User: The target is a DUF4783 domain-containing protein: MEFIIPIKTVGKALLISGLLMSFTVMNPFNNVVSALKKGNVDELSHYFDNMVEITLPANANSYSKSQAMVILKEFFANNPVKNFRLIHKGNSGEGSSFGIGNLETEKGIYRTTFFFREKGDSFVIQELRFERKKE

The starting nanobody, numbered sequentially along its chain, is: QVQLQESGGGLVQAGGSLRLSCAASRSLSSASDMNWYRQPPGMQRELVATINYRGRKFYADSVKGRFTISRDRARNTVYLQMNSLKPEDTGVYYCNATVLDELTLLLEDYWGQGTQVTVSS

Co-folded model of the target and the binder:
Amino acid sequence: MEFIIPIKTVGKALLISGLLMSFTVMNPFNNVVSALKKGNVDELSHYFDNMVEITLPANANSYSKSQAMVILKEFFANNPVKNFRLIHKGNSGEGSSFGIGNLETEKGIYRTTFFFREKGDSFVIQELRFERKKE
Amino acid sequence: QVQLQESGGGLVQAGGSLRLSCAASRSLSSASDMNWYRQPPGMQRELVATINYRGRKFYADSVKGRFTISRDRARNTVYLQMNSLKPEDTGVYYCNATVLDELTLLLEDYWGQGTQVTVSS
Repeated sequence: MEFIIPIKTVGKALLISGLLMSFTVMNPFNNVVSALKKGNVDELSHYFDNMVEITLPANANSYSKSQAMVILKEFFANNPVKNFRLIHKGNSGEGSSFGIGNLETEKGIYRTTFFFREKGDSFVIQELRFERKKE
Repeated sequence: QVQLQESGGGLVQAGGSLRLSCAASRSLSSASDMNWYRQPPGMQRELVATINYRGRKFYADSVKGRFTISRDRARNTVYLQMNSLKPEDTGVYYCNATVLDELTLLLEDYWGQGTQVTVSS
């Protein structure tokens, strides 16, 4: 009988019975959340297609994968990440999903939105937005 | 400054439909997103639907397939069509505009006062 053995304390044994949480298959969504939490562009780039839309406070554009990596590495270098807190997630109703959260950086908090879509058998980031919040 | 006014709430039986409207007091910049949140009794406010500045629509899992957000920029109004309503949809529904201030480049949130939706069994 597996059920609700608290996932945290059962970290060691919990993988067994804490399986009430929906961690069934490696989920690109969770990987992107993790990458944002670390400010890790290389991990994010695994989900970039040929082009990805990126919105930063001063501009928004569609970038190639290599351009997006350069832009984002500079952004995270200038805004060292302390944490990322997911606030909302949902679906567009077309096999796509989104997440909205707060990226806590040393320079301020950015509302961060990411949008996945299906492409064949994989998922790609279609849009990634970083918008500085007024405090 | 922008004022948001919701309307269209009310009492409806389960399985019924309602259409919420949110009118903005003036035109919002093209870099604005419109959102619907709801606060069920005794619970935290939660995002229900978003239509972003490019017109892409997003929904919480709990309302997917039942709710539709739409935006009429000419009338400065956003709508939430709610079909197949359930008692769990009961709550105060809030309109929210997330607007990028073109001078400061800071994101600002504007909130309406909310409209009550009550879904009876």

Expert: The structures and binding effects that follow may be plausible, but all are computed, not measured.

User: Round 1 is D33R in CDR1, where binder Asp33 forms a salt bridge with target Arg129. Would it likely compromise the binder's hold?

Expert: Yes, the predicted hold weakens, and no reliable pose emerges. Reversing the charge probably turns attraction to Arg129 into repulsion. The starting design remains the incumbent.

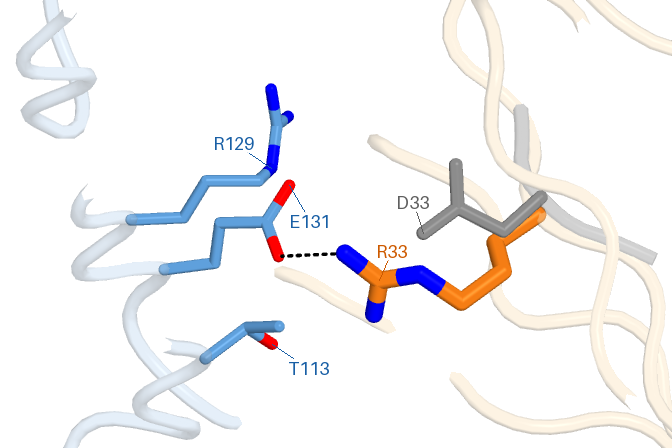
D33R beside target Thr113, Arg129 and Glu131, with the old side chain gray, the new one orange and target residues blue. Dashes in these pictures mark polar contacts in a single prediction; the text counts only contacts that most of the models share.

User: Round 2 is F58I in CDR2, where Phe58 rests against target Ser92, Phe98 and Phe115. What would you expect it to do to binding strength?

Expert: Probably weaken it. The modelled placement becomes uncertain, perhaps because a smaller, branched side chain cannot replace a flat ring against the target's aromatics.

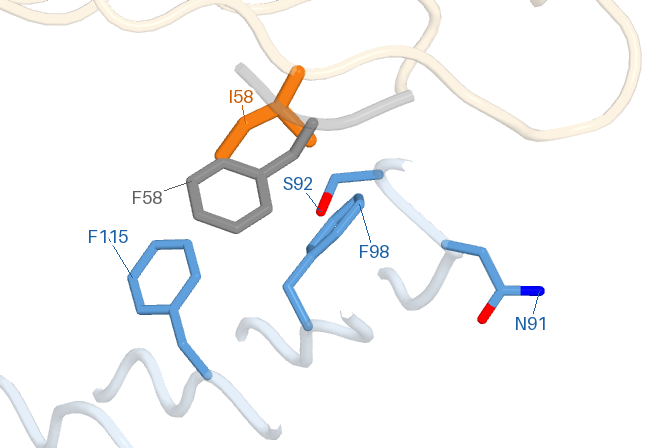
F58I near target Ser92, Phe98 and Phe115.

User: Round 3, F58R+Y59G, replaces that ring and neighbouring Tyr59, whose backbone hydrogen-bonds to that of target Asn91. Would it bind any differently from the incumbent?

Expert: Yes, more weakly, by prediction, with no dependable pose. Arginine may suit the aromatic patch poorly, and glycine may loosen the backbone, but their effects cannot be separated.

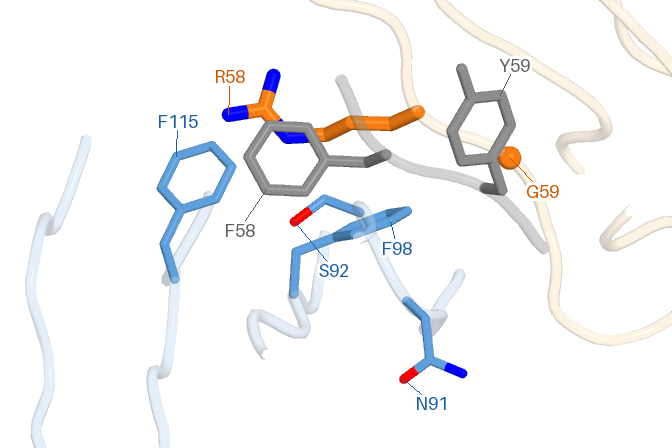
F58R+Y59G with target Asn91, Ser92, Phe98 and Phe115.

User: Round 4 is F58Y+L106E. Besides Phe58 on the aromatic patch, it alters CDR3's Leu106, which lies against target Arg132 and Lys134. Characterise the outcome.

Expert: Impaired binding is predicted, and the binder cannot be placed with confidence. Tyrosine's hydroxyl may be awkward to bury, or glutamate may sacrifice useful packing despite the positive charges nearby.

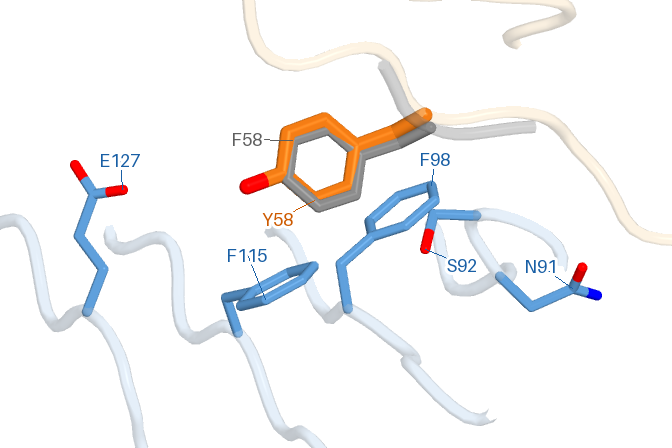
F58Y among target Ser92, Phe98, Phe115 and Glu127.

User: Round 5 is Y53F+F58R. In CDR2, Tyr53 leans on target Arg129, while Phe58 covers the aromatic patch. Is the hold likely to suffer?

Expert: Yes, it is expected to loosen. No trustworthy pose shows why. Losing the Phe58 ring is a recurring suspect, though removing the Tyr53 hydroxyl could contribute.

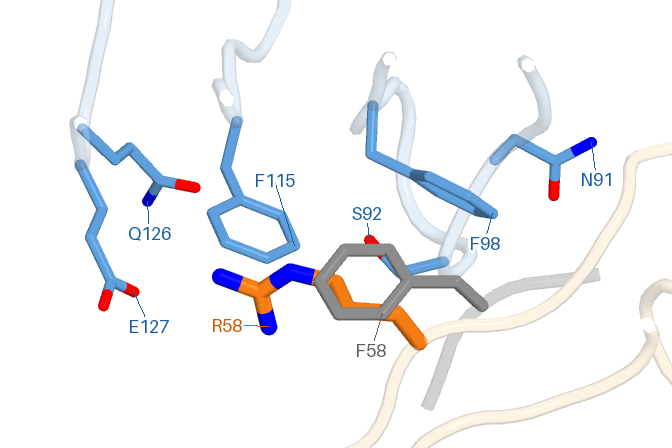
F58R near target Phe98, Phe115, Gln126 and Glu127.

User: Round 6 is L107P. CDR3's Leu107 touches target Arg111 and Glu131 and shares backbone hydrogen bonds with Arg132 and Lys134. What should that do to binding, if anything?

Expert: Weaken it, according to the prediction, which leaves the pose unsettled. Proline lacks an amide hydrogen and restricts the backbone, so it probably disrupts this strand-like pairing.

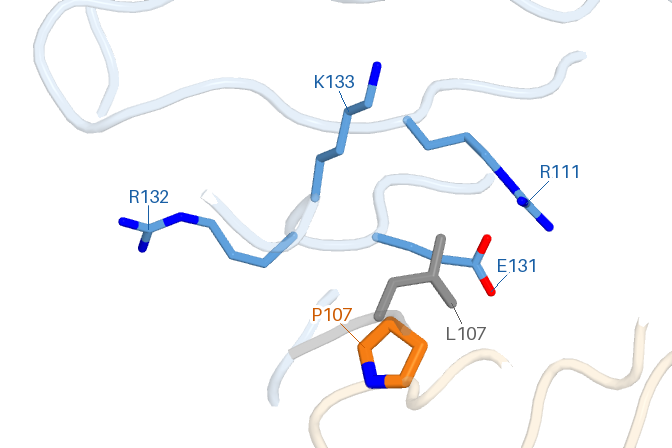
L107P alongside target Arg111, Glu131, Arg132 and Lys133.

User: Round 7 is R54S+Y59M in CDR2. Arg54 forms a salt bridge with target Glu53, and Tyr59 has its backbone bond to Asn91. Would binding differ from the incumbent's?

Expert: Yes, it is computed to be weaker, without a convincing pose. Serine cannot keep the salt bridge, a plausible cost, although methionine may share the blame.

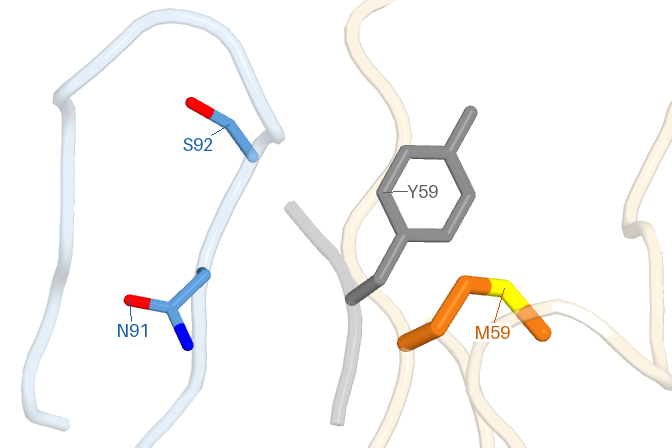
Y59M beside target Asn91 and Ser92.

User: Round 8, R54W+F58Y, alters both the bridge to target Glu53 and the ring on the aromatic patch. How would you characterise the result?

Expert: Predicted binding is impaired and the placement is unclear. Lost charge, tryptophan's bulk or the added hydroxyl could each be responsible. The starting design is still the incumbent.

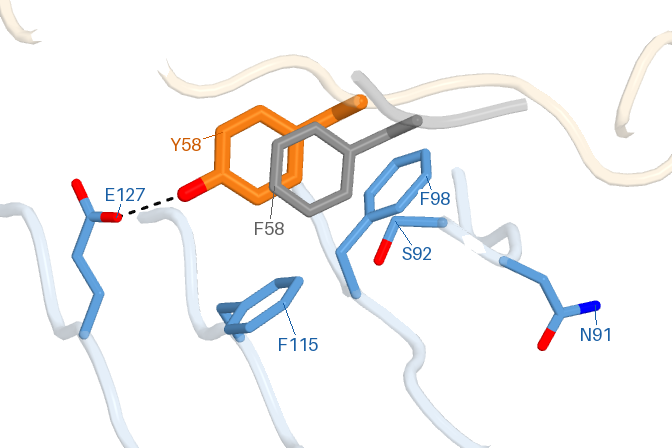
F58Y with target Asn91, Phe98, Phe115 and Glu127.

User: Round 9 is N52F in CDR2, where Asn52 only grazes target Arg129. Would it compromise the hold?

Expert: Unlikely; the modelled hold tightens, making this the new incumbent. Phe52 nestles against target Phe98, Ile100, Thr113 and Phe115, probably burying a largely hydrophobic surface that the small, polar asparagine leaves unused. Binder Arg56 also gains contact with target Phe115, and binder Phe58 with target Asn91 and Ser97.

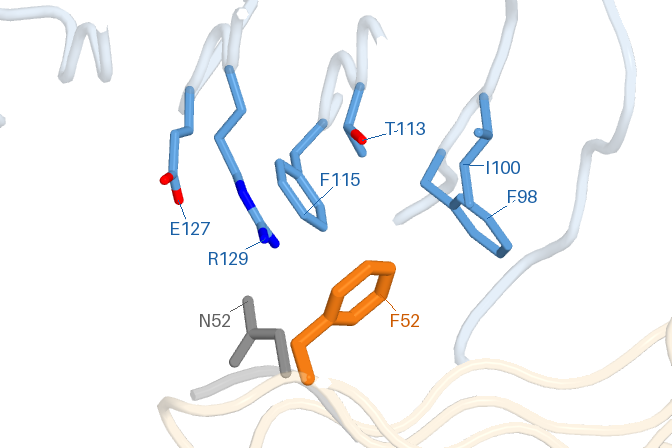
N52F with target Phe98, Ile100, Thr113 and Phe115.

User: Round 10 is R54K+L100V. Arg54 bridges to target Glu53, while CDR3's Leu100 makes no lasting contact. What effect on binding strength do you expect?

Expert: It is predicted to increase, and both changes join the incumbent. Lys54 keeps the bridge, unlike what serine or tryptophan could offer, and Val100 now touches target Glu131. Retained charge with added packing may explain the gain, but neither change is tested alone.

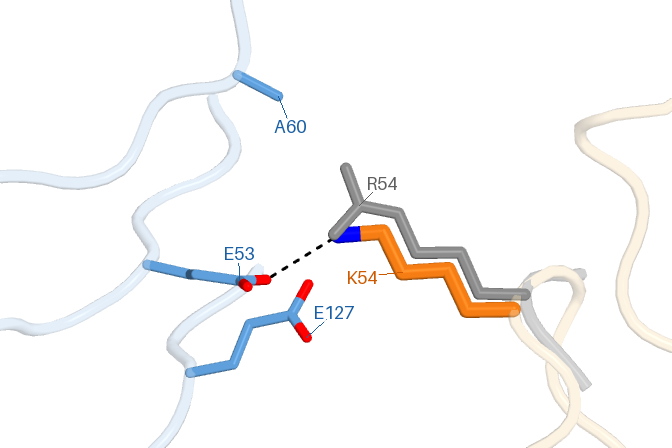
R54K near target Glu53 and Glu127.

User: Round 11 is D33F+Y59Q. Asp33 now bridges to target Arg111 and Arg129, though close to the like-charged Glu131, and Tyr59 retains its backbone bond to Asn91. Would this bind any differently?

Expert: Yes, more weakly in the prediction, so the incumbent stays. Phe33 meets target Ile100 but forfeits both bridges, and Gln59 merely brushes target Gly90 and Asn91. Binder Tyr53 gains hydrogen bonds to target Glu127 and Arg129, and binder Asp109 a bridge to Arg111, apparently too little to compensate.

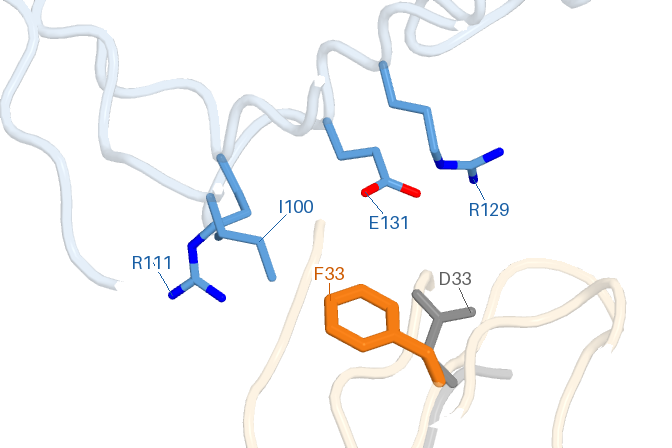
D33F among target Ile100, Arg111, Arg129 and Glu131.

User: Round 12 is T98N+E108Y in CDR3. Thr98 scarcely reaches target Arg111, while Glu108 lies against target Lys134 and forms a salt bridge with it. Characterise the outcome.

Expert: Greatly improved binding is predicted, and this becomes the incumbent. Asn98 presses against Arg111 and hydrogen-bonds to it, while Tyr108 stays against Lys134 without the bridge. Elsewhere, Lys54 gains packing with target Glu127, Phe58 trades target Asn91 and Ser92 for Gly90, and Asp33 no longer sits close to target Glu131. The new hydrogen bond, a ring against lysine and eased repulsion could all help, so the credit belongs to the pair.

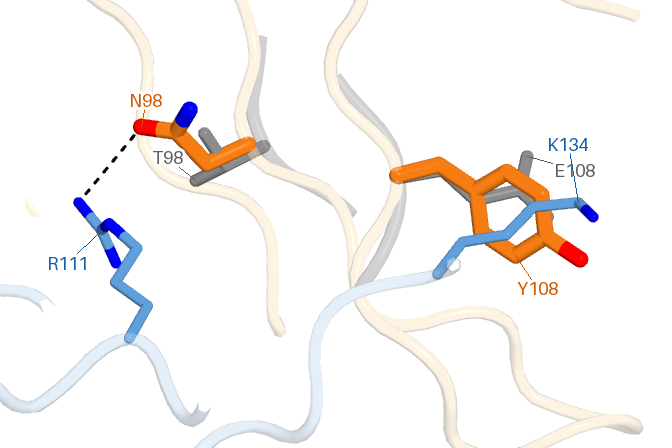
T98N+E108Y with target Arg111 and Lys134.

User: Round 13 is K54Y+R56Y in CDR2. Lys54 bridges to target Glu53 and Glu127. Arg56 bridges to Glu127 and touches target Phe115, near the like-charged Arg129. Would the hold be compromised?

Expert: Yes, the predicted loss is large. Tyr54 contacts Phe115 and Arg129, hydrogen-bonding to the latter, but Tyr56 finds no stable partner, and Asp33 is again near target Glu131. Neutral rings apparently cannot replace positive charges facing these glutamates.

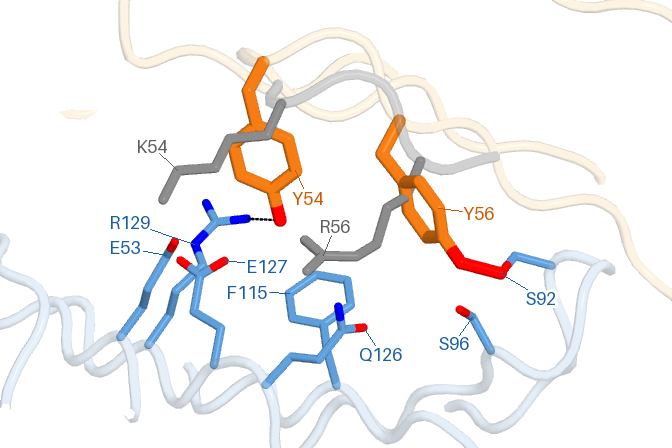
K54Y+R56Y near target Glu53, Phe115, Glu127 and Arg129.

User: Round 14 is F58Q+Y108L. Phe58 sits on target Gly90 and Phe98, and Tyr108 on target Lys134. What would you expect for binding strength?

Expert: A steep predicted drop. Gln58 touches target Ser92 and Phe98 and hydrogen-bonds to the Ser92 backbone, while Leu108 still meets Lys134. Asp33 again approaches target Glu131. Both positions keep contact, suggesting that a broad aromatic face matters at one or both.

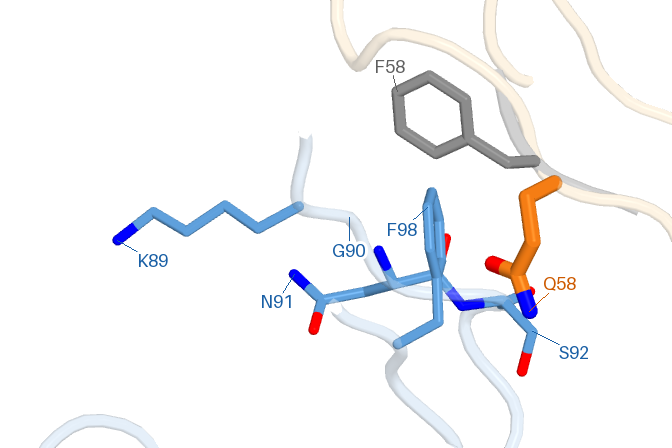
F58Q beside target Gly90, Ser92 and Phe98.

User: Round 15 is N98R, replacing the asparagine that rests on and hydrogen-bonds to target Arg111. Would it bind differently from the incumbent?

Expert: Yes, it is expected to bind more weakly. The hydrogen bond disappears and Arg98 puts a positive charge beside Arg111, probably causing repulsion. The incumbent stands.

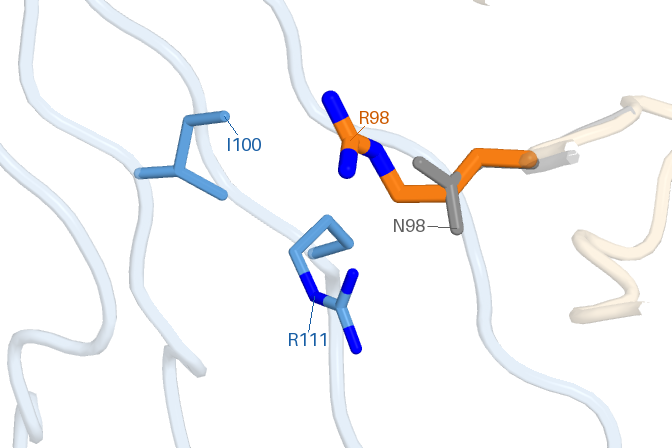
N98R near target Ile100 and Arg111.

User: Which design is best overall?

Expert: The round 12 design, carrying N52F+R54K+T98N+L100V+E108Y. Its interface is modelled with confidence, and it is predicted to bind far better than the start.

Its sequence is: QVQLQESGGGLVQAGGSLRLSCAASRSLSSASDMNWYRQPPGMQRELVATIFYKGRKFYADSVKGRFTISRDRARNTVYLQMNSLKPEDTGVYYCNANVVDELTLLLYDYWGQGTQVTVSS

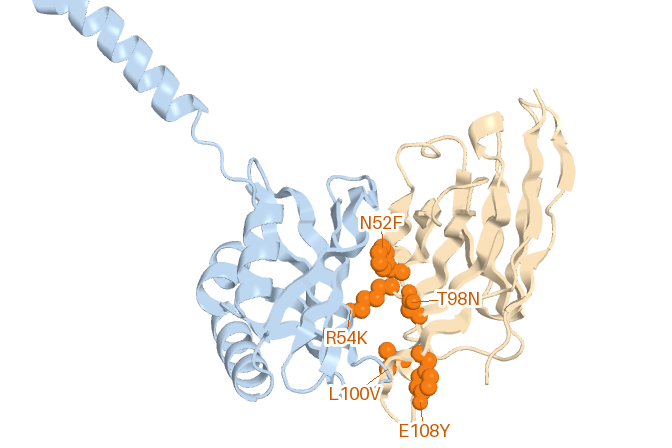
The whole final complex, with the target pale blue, the binder pale orange and side chains that differ from the start as orange spheres.

User: What does this target want from a binder?

Expert: The predictions favor phenylalanine at binder positions 52 and 58, together covering the hydrophobic patch of target Phe98, Ile100 and Phe115. Around it they favor complementary charges: Asp33 facing target Arg111 and Arg129, and Lys54 and Arg56 facing the acidic area of target Glu53 and Glu127.

In CDR3, they favor Leu107 pairing its backbone with target Arg132 and Lys134, and a neutral hydrogen-bonding Asn98 at target Arg111. Val100 against target Glu131 and aromatic Tyr108 against Lys134 also look useful, though their support comes only from paired changes.

They disfavor arginine at 33 or 98, proline at 107, replacing Phe58, and combinations that remove the charges at 33, 54 or 56.